# Shaping a minibinder against a thioredoxin domain

The binder covers a patch of the target where several loops lie beside a helix bearing glutamates and tyrosines. The loops offer exposed backbone for hydrogen bonds and small side chains to pack against, while the helix offers negative charge and aromatic rings. The target is a thioredoxin domain-containing protein from unclassified candidate division Zixibacteria.

Target sequence: MLITGLSCSKKKEPQKTSQSESEPQTGLSVDAARLSRPFPSVILKDLRDKVIASDQILHGKNTVVMFISPTCEPCSEEIAKWKPVVPTLDKSFQVIGVSSDPVSELVYYVKEYQINFQVYSDPAAELAGYFSISTYPTVVGVTPQGIVKFIRPGYSAQLSPARYLQAF

Starting binder sequence: QNFGFLDFSGMSPKFRRRVLRIVRKRYKQIKKLGYSEEEIREILKEALRFGMFQPYLLEAKRRKAQ

Co-folded model of the target and the binder:
């Protein structure tokens, strides 16, 4: 009788998944053409319908720029995550929203959802175009020096505001 | 106007009313640009899929200006 117990060499099972699967999730930013570039100066409107340059709203702070829309259902989930965080932010941080919708529609949106951070209209979609925004929400981090630090398209239940704040 | 070609399933009544109000406004704006009903339906379906109607209106305006 042949010994059959150890006839196959122990091939190392290819590690199909490893703990490193979660590492791509900890990598907040995606590869995007505008990463590490200056935040652009384009024309926005505040909710009083006043013209303001996009770089003038940064105020030398670590700025979380949230691209949102009133017709974007996951945007309401992102906003809801940030609302309790905003009043606890260190003074060196701020959160702002940007939407290509008209000011009149954003005024309703801000009131209805009780959004507690500044929201600006990008009526010509120039800022959205610069970042090639095709997924809502998209979160962009901008350093106090006005440099794009991270770009994260899409909503994820696993990405907390703390994760974004740590990426500056 | 009948927007049965749009998928509102899964939306809360409050959110659906807001979306529908915006859809009606964008429909009128795109129609005034001279698009066919079939073209308007496709523009609105894409806009709803991505949750962003205004950029699609701006693109529609740009294409008609050529």
């Amino acid at each position: 009788m042949l010994i059959t117990g150890l006839s196959c060499s122990k091939k190392k099972e290819p590690q199909k998944t490893s703990q490193s699967e979660s590492e791509p999730q900890t990598g907040l930013s995606v590869d995007a053409a505008r990463l590490s570039r200056p935040f652009p100066s384009v024309i926005l409107k505040d909710l009083r319908d006043k013209v303001i340059a996009s770089d003038q709203i940064l105020h030398g702070k670590n700025t979380v720029v949230m691209f949102i829309s009133p017709t974007c259902e996951p945007c309401s989930e992102e906003i809801a995550k940030w609302k309790p965080v905003v009043p606890t932010l260190d003074k060196s941080f701020q959160v702002i929203g940007v939407s290509s919708d008209p000011v009149s529609e954003l005024v309703y949106y801000v009131k209805e959802y009780q959004i507690n951070f500044q929201v600006y209209s990008d009526p010509a979609a120039e800022l959205a175009g610069y970042f090639s925004i095709s997924t809502y929400p998209t979160v962009v981090g901008v350093t106090p020096q006005g440099i794009v630090k991270f770009i994260r398209p899409g909503y994820s239940a696993q990405l907390s505001p703390a994760r974004y704040l740590q990426a500056f | 106007q009948n927007f049965g070609f749009l998928d509102f399933s899964g939306m809360s009544p409050k959110f659906r009313r807001r979306v529908l109000r915006i859809v009606r406004k964008r429909y009128k704006q795109i129609k005034k640009l001279g698009y066919s009903e079939e073209e308007i339906r496709e523009i609105l379906k894409e806009a709803l899929r991505f949750g962003m109607f205004q950029p699609y209106l701006l693109e529609a305006k740009r294409r008609k200006a050529q």

All structures and binding changes here are computed, not measured.

In the starting complex, the binder's F15, V19, I22 and F53 gather around target T71. Along the binder's first helix, K14 and R18 form salt bridges with target E112, K25 with target E105, and R26 with target D101. The binder's G51 and M52 sit in a loop leading into its third helix, which rests against target S100 to P102 and A124.

Each step mutates the working design, meaning the best binder so far. Target residues are always labelled as such, and all others belong to the binder.

## Step 1. G10V/G51A/P55A

After G10V/G51A/P55A, predicted binding to the target is reduced. In the starting design, loop residue G10 grazes target E73, the G51 backbone hydrogen-bonds to target S69 and T71, and P55 rests on target S100. Glycine permits unusual backbone angles and proline restricts them, so these mutations may alter local shape. The variant cannot be placed reliably, which leaves the cause open, and it is set aside.

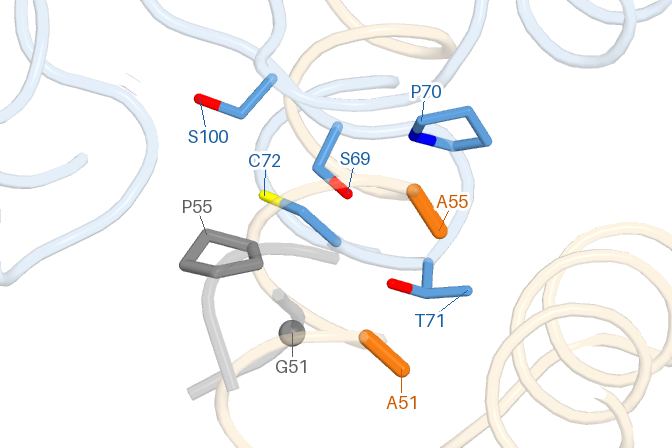
G51A/P55A near target S69, T71 and S100, with the variant laid onto the earlier pose, old side chains in gray, new ones in orange and target residues in blue. Dashes in these pictures mark polar contacts in a single prediction; the text counts only contacts that most of the models share.

## Step 2. M11Q/F50L/F53D

Following M11Q/F50L/F53D, the modelled complex shows impaired binding. Originally, M11 only brushes target E73, and F50, in the second helix, brushes target S134 and Y136. F53 packs against target T71, where a charged aspartate would plausibly be costly to bury. No dependable pose confirms this, and the starting design stays.

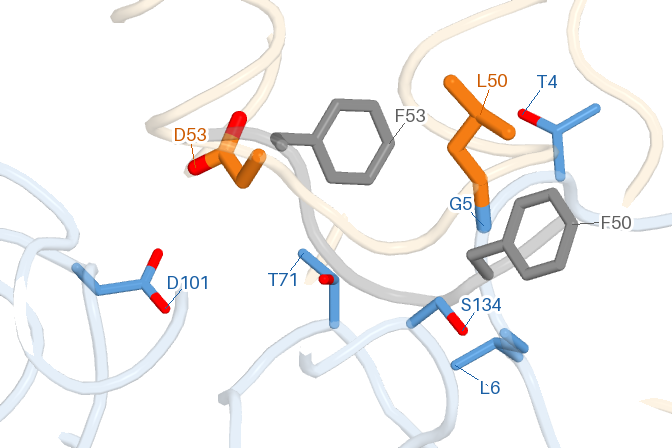
F53D and F50L, with target T71, D101 and S134 among the residues shown.

## Step 3. R18L/F50L/F53W

The predicted effect of R18L/F50L/F53W is weaker engagement of the target. Besides its salt bridge, R18 hydrogen-bonds to target Y113 and the target P70 backbone. A leucine side chain can do none of this, and tryptophan at 53 may crowd target T71. With the variant's placement uncertain, both explanations remain inferences, and nothing is kept.

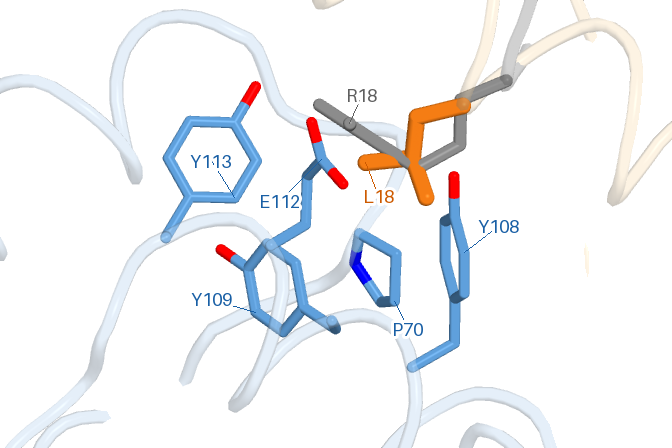
R18L beside target P70, E112 and Y113.

## Step 4. R18G/V19S/F53S

Swapping in R18G/V19S/F53S is expected to make a weaker binder. These mutations remove the arginine side chain and shrink two hydrophobic neighbors of target T71 to serine. Glycine also tends to destabilize helices. Any of these could explain why no convincing pose emerges, and the working design is unchanged.

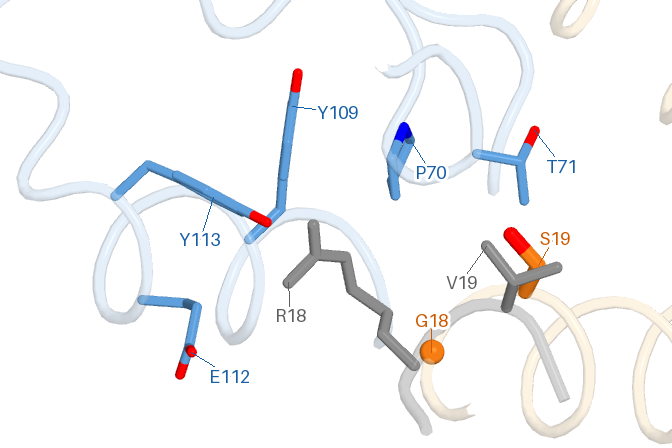
R18G and V19S with target P70, T71 and E112.

## Step 5. F15R/R18M/K25R

After F15R/R18M/K25R, computed binding falls. F15 lies across target T71, C72 and E73, and arginine replaces its flat ring with a flexible, charged chain. Methionine at 18 cannot form a salt bridge with target E112, whereas K25R preserves the charge facing target E105. The variant has no trustworthy pose and is dropped.

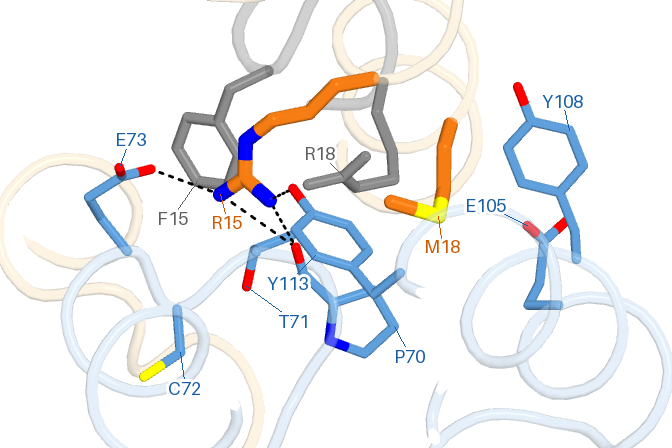
F15R and R18M with target P70 to E73 and Y113.

## Step 6. F15W/R18L/R26N

Following F15W/R18L/R26N, the complex shows poorer predicted binding. The ring at 15 grows, while the arginines that pair with target E112 and D101 both become neutral. Weaker attraction to this acidic surface is a reasonable guess, though the new contacts cannot be established. The starting design remains in place.

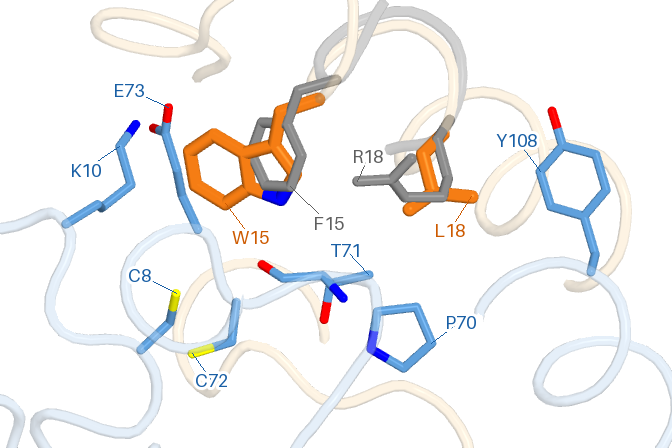
F15W and R18L with target P70 to E73 and Y108.

## Step 7. G51S

The effect of G51S on target engagement is a large predicted improvement. Glycine at this loop position hydrogen-bonds to target S69 and T71 through its backbone alone. Serine keeps the backbone bond to target S69, uses its hydroxyl to reach the backbone of target T71, and packs against target C72. Elsewhere, R18 gains contact with target Y109.

Because this mutation comes alone, it earns the credit. A small polar side chain seems to fit against the target loop and help fix the binder's position. G51S enters the working design.

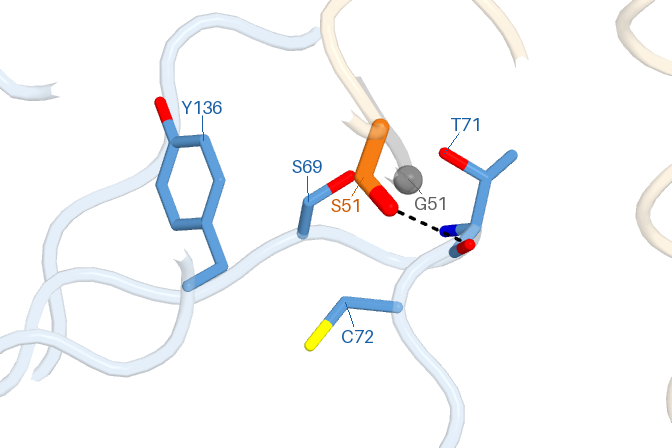
G51S with target S69, T71, C72 and Y136.

## Step 8. M11I/S12I/L58A

Swapping in M11I/S12I/L58A leaves a much weaker binder in the prediction. M11 and S12 only skim target E73, but branched isoleucines could restrict their loop. Alanine at 58 also removes most of the side chain that meets target A124. No reliable pose separates these possibilities, and the mutations are discarded.

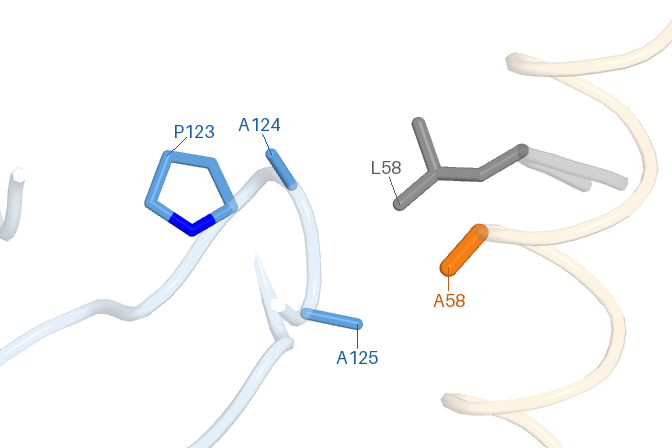
L58A with target P123, A124 and A125.

## Step 9. F15M/R41E/Y56F

After F15M/R41E/Y56F, predicted binding improves. M15 keeps the contacts with target T71 and E73 and trades target C72 for target P70, perhaps because a flexible chain follows the loop better than a ring. F56, lacking tyrosine's hydroxyl, picks up target I3. Position 41 has no lasting contact before or after.

S12 also gains a hydrogen bond to target E73, K14 packs against target Y113, and R21 pairs with target E112, while R18 loses its hydrogen bond to target Y113. No mutation can be singled out, and all three carry forward.

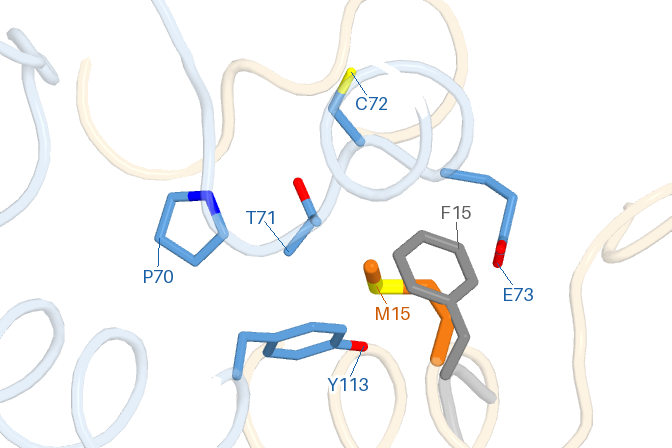
F15M near target P70 to E73, with the old binder laid onto the new pose.

## Step 10. R18K/V19S/I43F

Following R18K/V19S/I43F, the modelled complex shows greatly impaired binding. Lysine keeps the salt bridge to target E112 and hydrogen-bonds to the target P70 backbone, but lacks arginine's packing against target Y109 and Y113. The new K14 and R21 contacts from step 9 also disappear. S19 still touches target T71, although it is more polar than valine, and position 43 stays out of contact. Charge alone may be insufficient at 18, but the other mutations could contribute. None is kept.

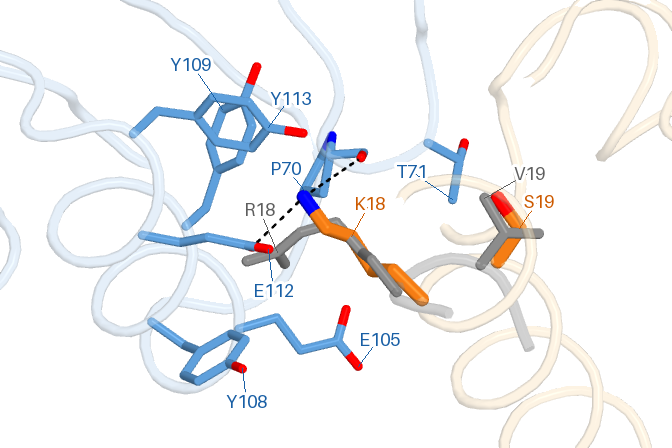
R18K and V19S with target T71, Y109, E112 and Y113.

## Step 11. V23A/Q54N/P55Q

The computed effect of V23A/Q54N/P55Q is much stronger engagement. Q54 and P55 merely pack against the target loop from S100 to P102. The shorter N54 hydrogen-bonds to the backbone of target S100 and P123 while still touching target D101 and P102. Q55 stays on target S100 and adds a hydrogen bond to target Y136. Position 23 makes no stable contact in either form.

The new bonds plausibly outweigh the loss of the salt bridges from R21 to target E112 and from R26 to target D101. All three mutations join the working design, in which R26 pairs with target E105.

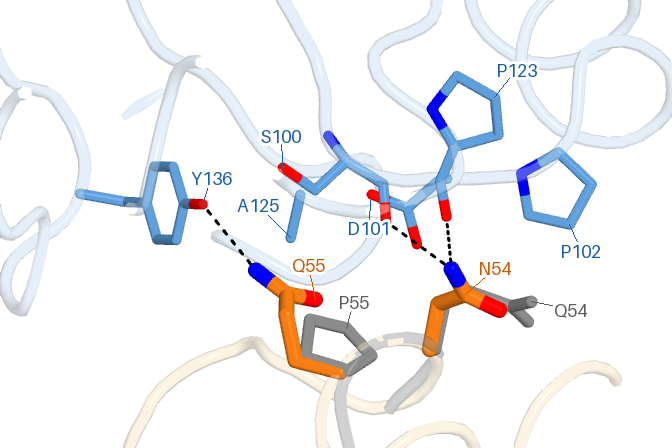
Q54N and P55Q with target S100, P123 and Y136.

## Step 12. R18W/I22F/F50L

Swapping in R18W/I22F/F50L is predicted to give a far weaker binder. The pose shifts, and none of the mutated residues holds a contact. Position 18 leaves target P70, Y109 and E112, position 22 leaves target T71, and S12 and M15 lose contacts too. The bulky rings may not fit along this helix face, so far as a triple mutation can show. The step 11 design stays.

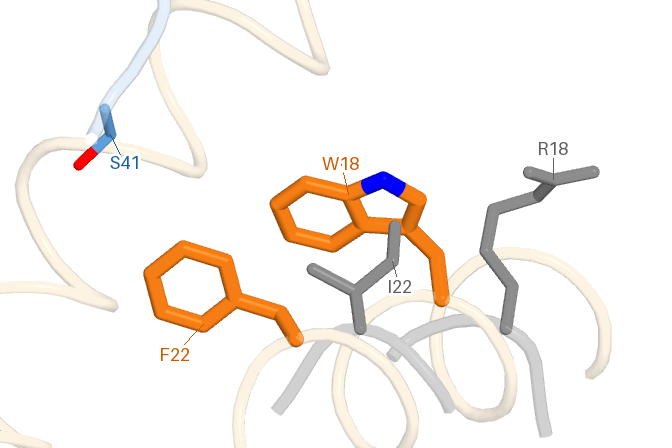
R18W and I22F with target S41, the old binder laid onto the new pose.

## Step 13. M15R/K25L/L58E

After M15R/K25L/L58E, predicted binding drops sharply. R15 gains a salt bridge with target E73 and a hydrogen bond to target S76, and R18 regains target Y113. However, methionine's packing on target P70 and T71 is gone, as are the S12 bonds to target E73. L25 cannot pair with target E105, and E58 leaves target A124. The added polar contacts apparently fail to repay these losses, and the variant is dropped.

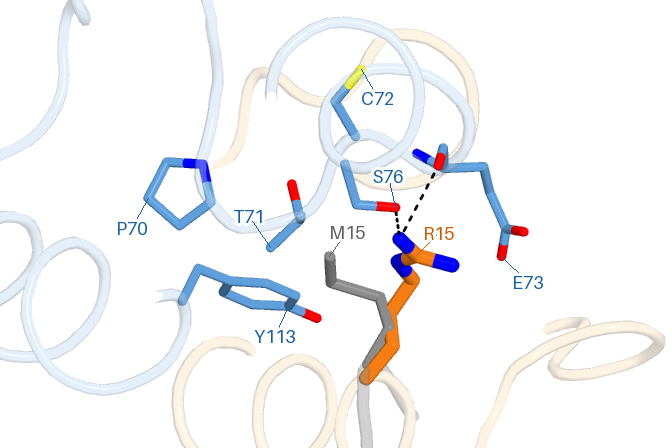
M15R with target P70, T71, E73 and S76.

## Step 14. M11L/I22V/K25R

Following M11L/I22V/K25R, the complex shows essentially unchanged predicted binding. L11 still grazes target E73, V22 still meets target T71, and R25 keeps the salt bridge to target E105 with some added packing. R21 regains target E112, while N54 loses its bond to target P123. Conservative changes seem tolerated here, but the working design stays as it is.

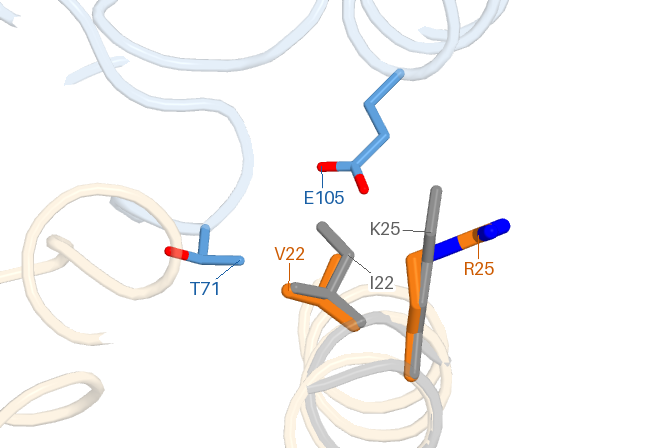
I22V and K25R with target T71 and E105, the old binder laid onto the new pose.

## Step 15. S12F/K25M/L58P

The modelled effect of S12F/K25M/L58P is much weaker engagement. Phenylalanine lacks the hydroxyl that bonds to target E73, methionine lacks the charge that pairs with target E105, and proline may distort the third helix where it meets target A124. The variant cannot be positioned with confidence, so these remain possibilities, and it is set aside.

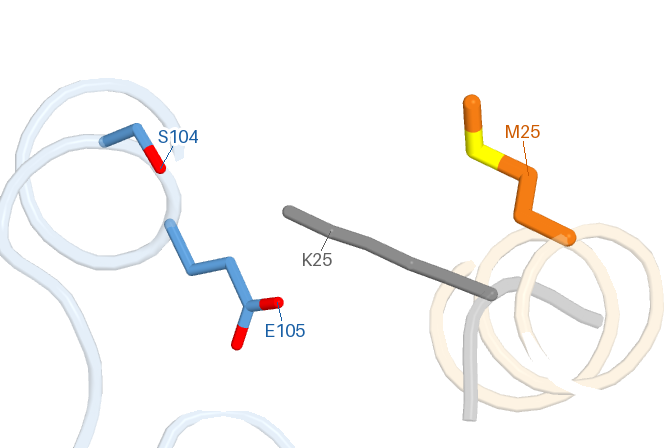
K25M near target S104 and E105, with the variant laid onto the earlier pose.

## Step 16. N54D

Swapping in N54D is expected to leave a far weaker binder. Aspartate still packs against target D101 and P102 but loses the hydrogen bonds to the backbone of target S100 and P123. I22 also leaves target T71, and R21 replaces R26 as a partner of target E105.

The two side chains are nearly the same size, which points to chemistry. Asparagine's amide can donate hydrogen bonds to backbone carbonyls, whereas aspartate's carboxylate cannot and may also repel target D101. N54 is retained.

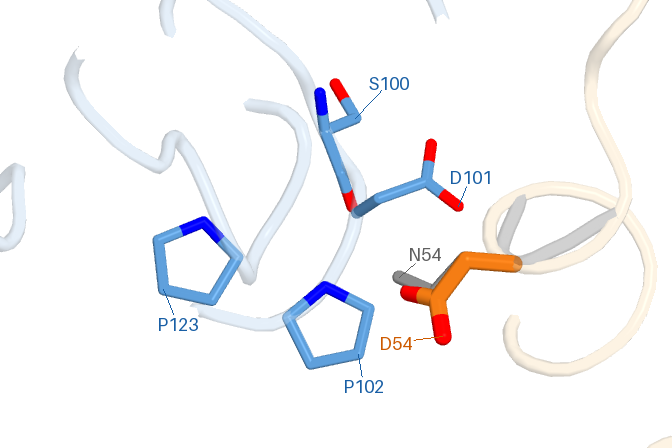
N54D with target S100, D101, P102 and P123, the old binder laid onto the new pose.

## Step 17. I22L/R26E/F50H

After I22L/R26E/F50H, computed binding is greatly reduced. R26E reverses the charge facing target E105, making repulsion a likely contributor. Leucine also changes the shape presented to target T71, and histidine adds polarity near target S134. No credible pose distinguishes these effects, and nothing carries forward.

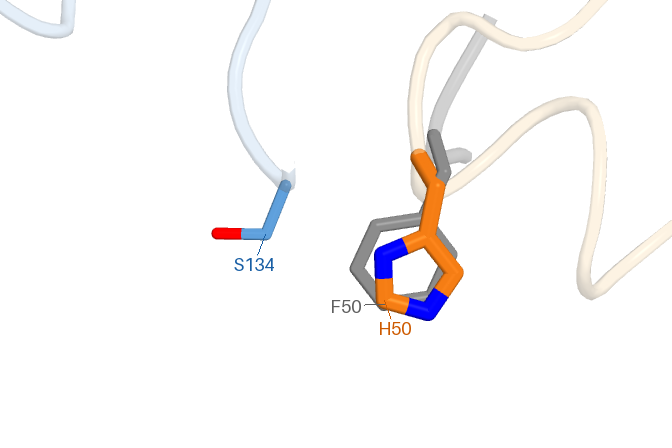
F50H near target S134, with the variant laid onto the earlier pose.

## Step 18. K14H/M15I/Q55K

Following K14H/M15I/Q55K, the complex shows much poorer predicted binding. H14 stays against target E112 and Y113, much as lysine does. Branched I15 touches target E73 and Y113 but no longer reaches target P70 and T71. K55 gives up target S100 and Y136, and neighboring N54 slips off target D101. The losses at 15 and 55 look the likelier causes, and the working design stands.

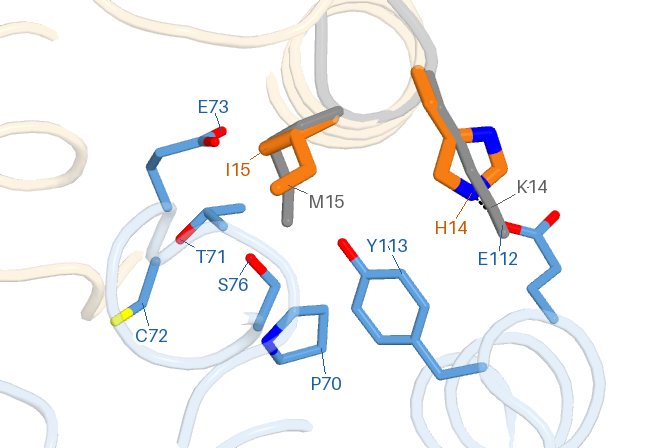
M15I and K14H with target P70, T71, E73, E112 and Y113.

## Step 19. K14I

With K14I, predicted target engagement is comparable to that of the working design. Isoleucine loses lysine's hydrogen bond to the target E112 backbone and only brushes target E112 and Y113, while S12 releases target E73. In exchange, M15 reaches target C72, and R18 packs against and hydrogen-bonds to target Y113. The neighbors appear to compensate, and the mutation is not adopted.

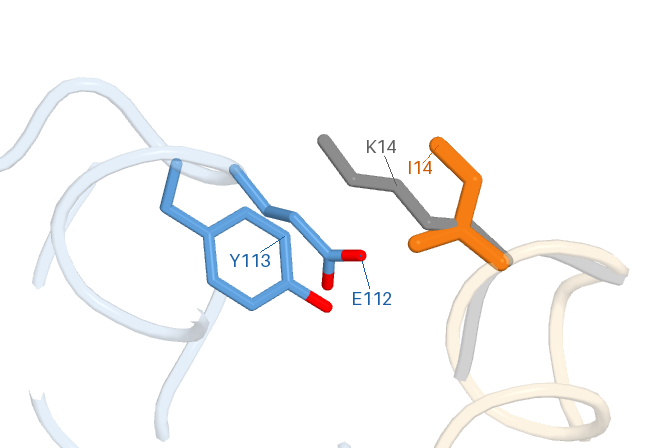
K14I with target E112 and Y113, the old binder laid onto the new pose.

## What this target wants from a binder

The best design is the one from step 11, carrying F15M/V23A/R41E/G51S/Q54N/P55Q/Y56F. It is predicted to bind far better than the start, with a confidently modelled interface.

Final binder sequence: QNFGFLDFSGMSPKMRRRVLRIARKRYKQIKKLGYSEEEIEEILKEALRFSMFNQFLLEAKRRKAQ

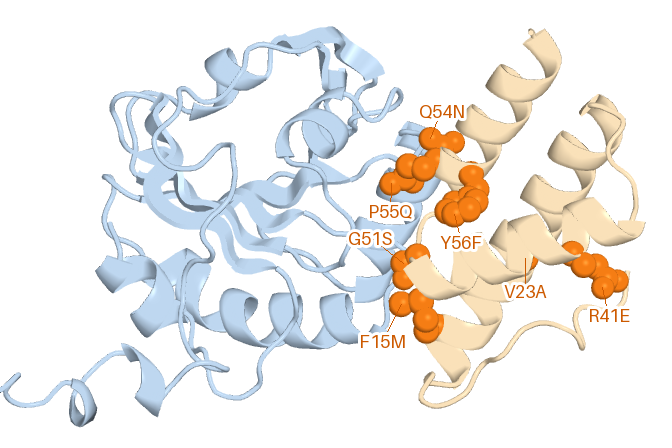
The whole final complex, with the target in pale blue, the binder in pale orange and side chains that differ from the start as orange spheres.

The predictions favor compact, neutral polar side chains against the target's loops. The clearest cases, each isolated by a single mutation, are serine over glycine at 51, beside target S69 and C72, and asparagine over aspartate at 54, bonding to the backbone of target S100 and P123.

Grouped mutations suggest the rest. The predictions favor glutamine at 55 to reach target Y136, methionine at 15 with hydrophobic residues at 19, 22 and 53 around target T71, and leucine at 58 against target A124. Along the target's acidic helix, they favor arginine at 18, which combines charge with packing, and positive residues at 25 and 26 facing target E105.

Position 14 tolerates isoleucine, and 11, 22 and 25 accept conservative changes together. The predictions argue against aspartate at 54 and, less directly, against acidic residues at 26, 53 or 58, bulky rings at 18 and 22, and trading the packing around target T71 for polar contacts.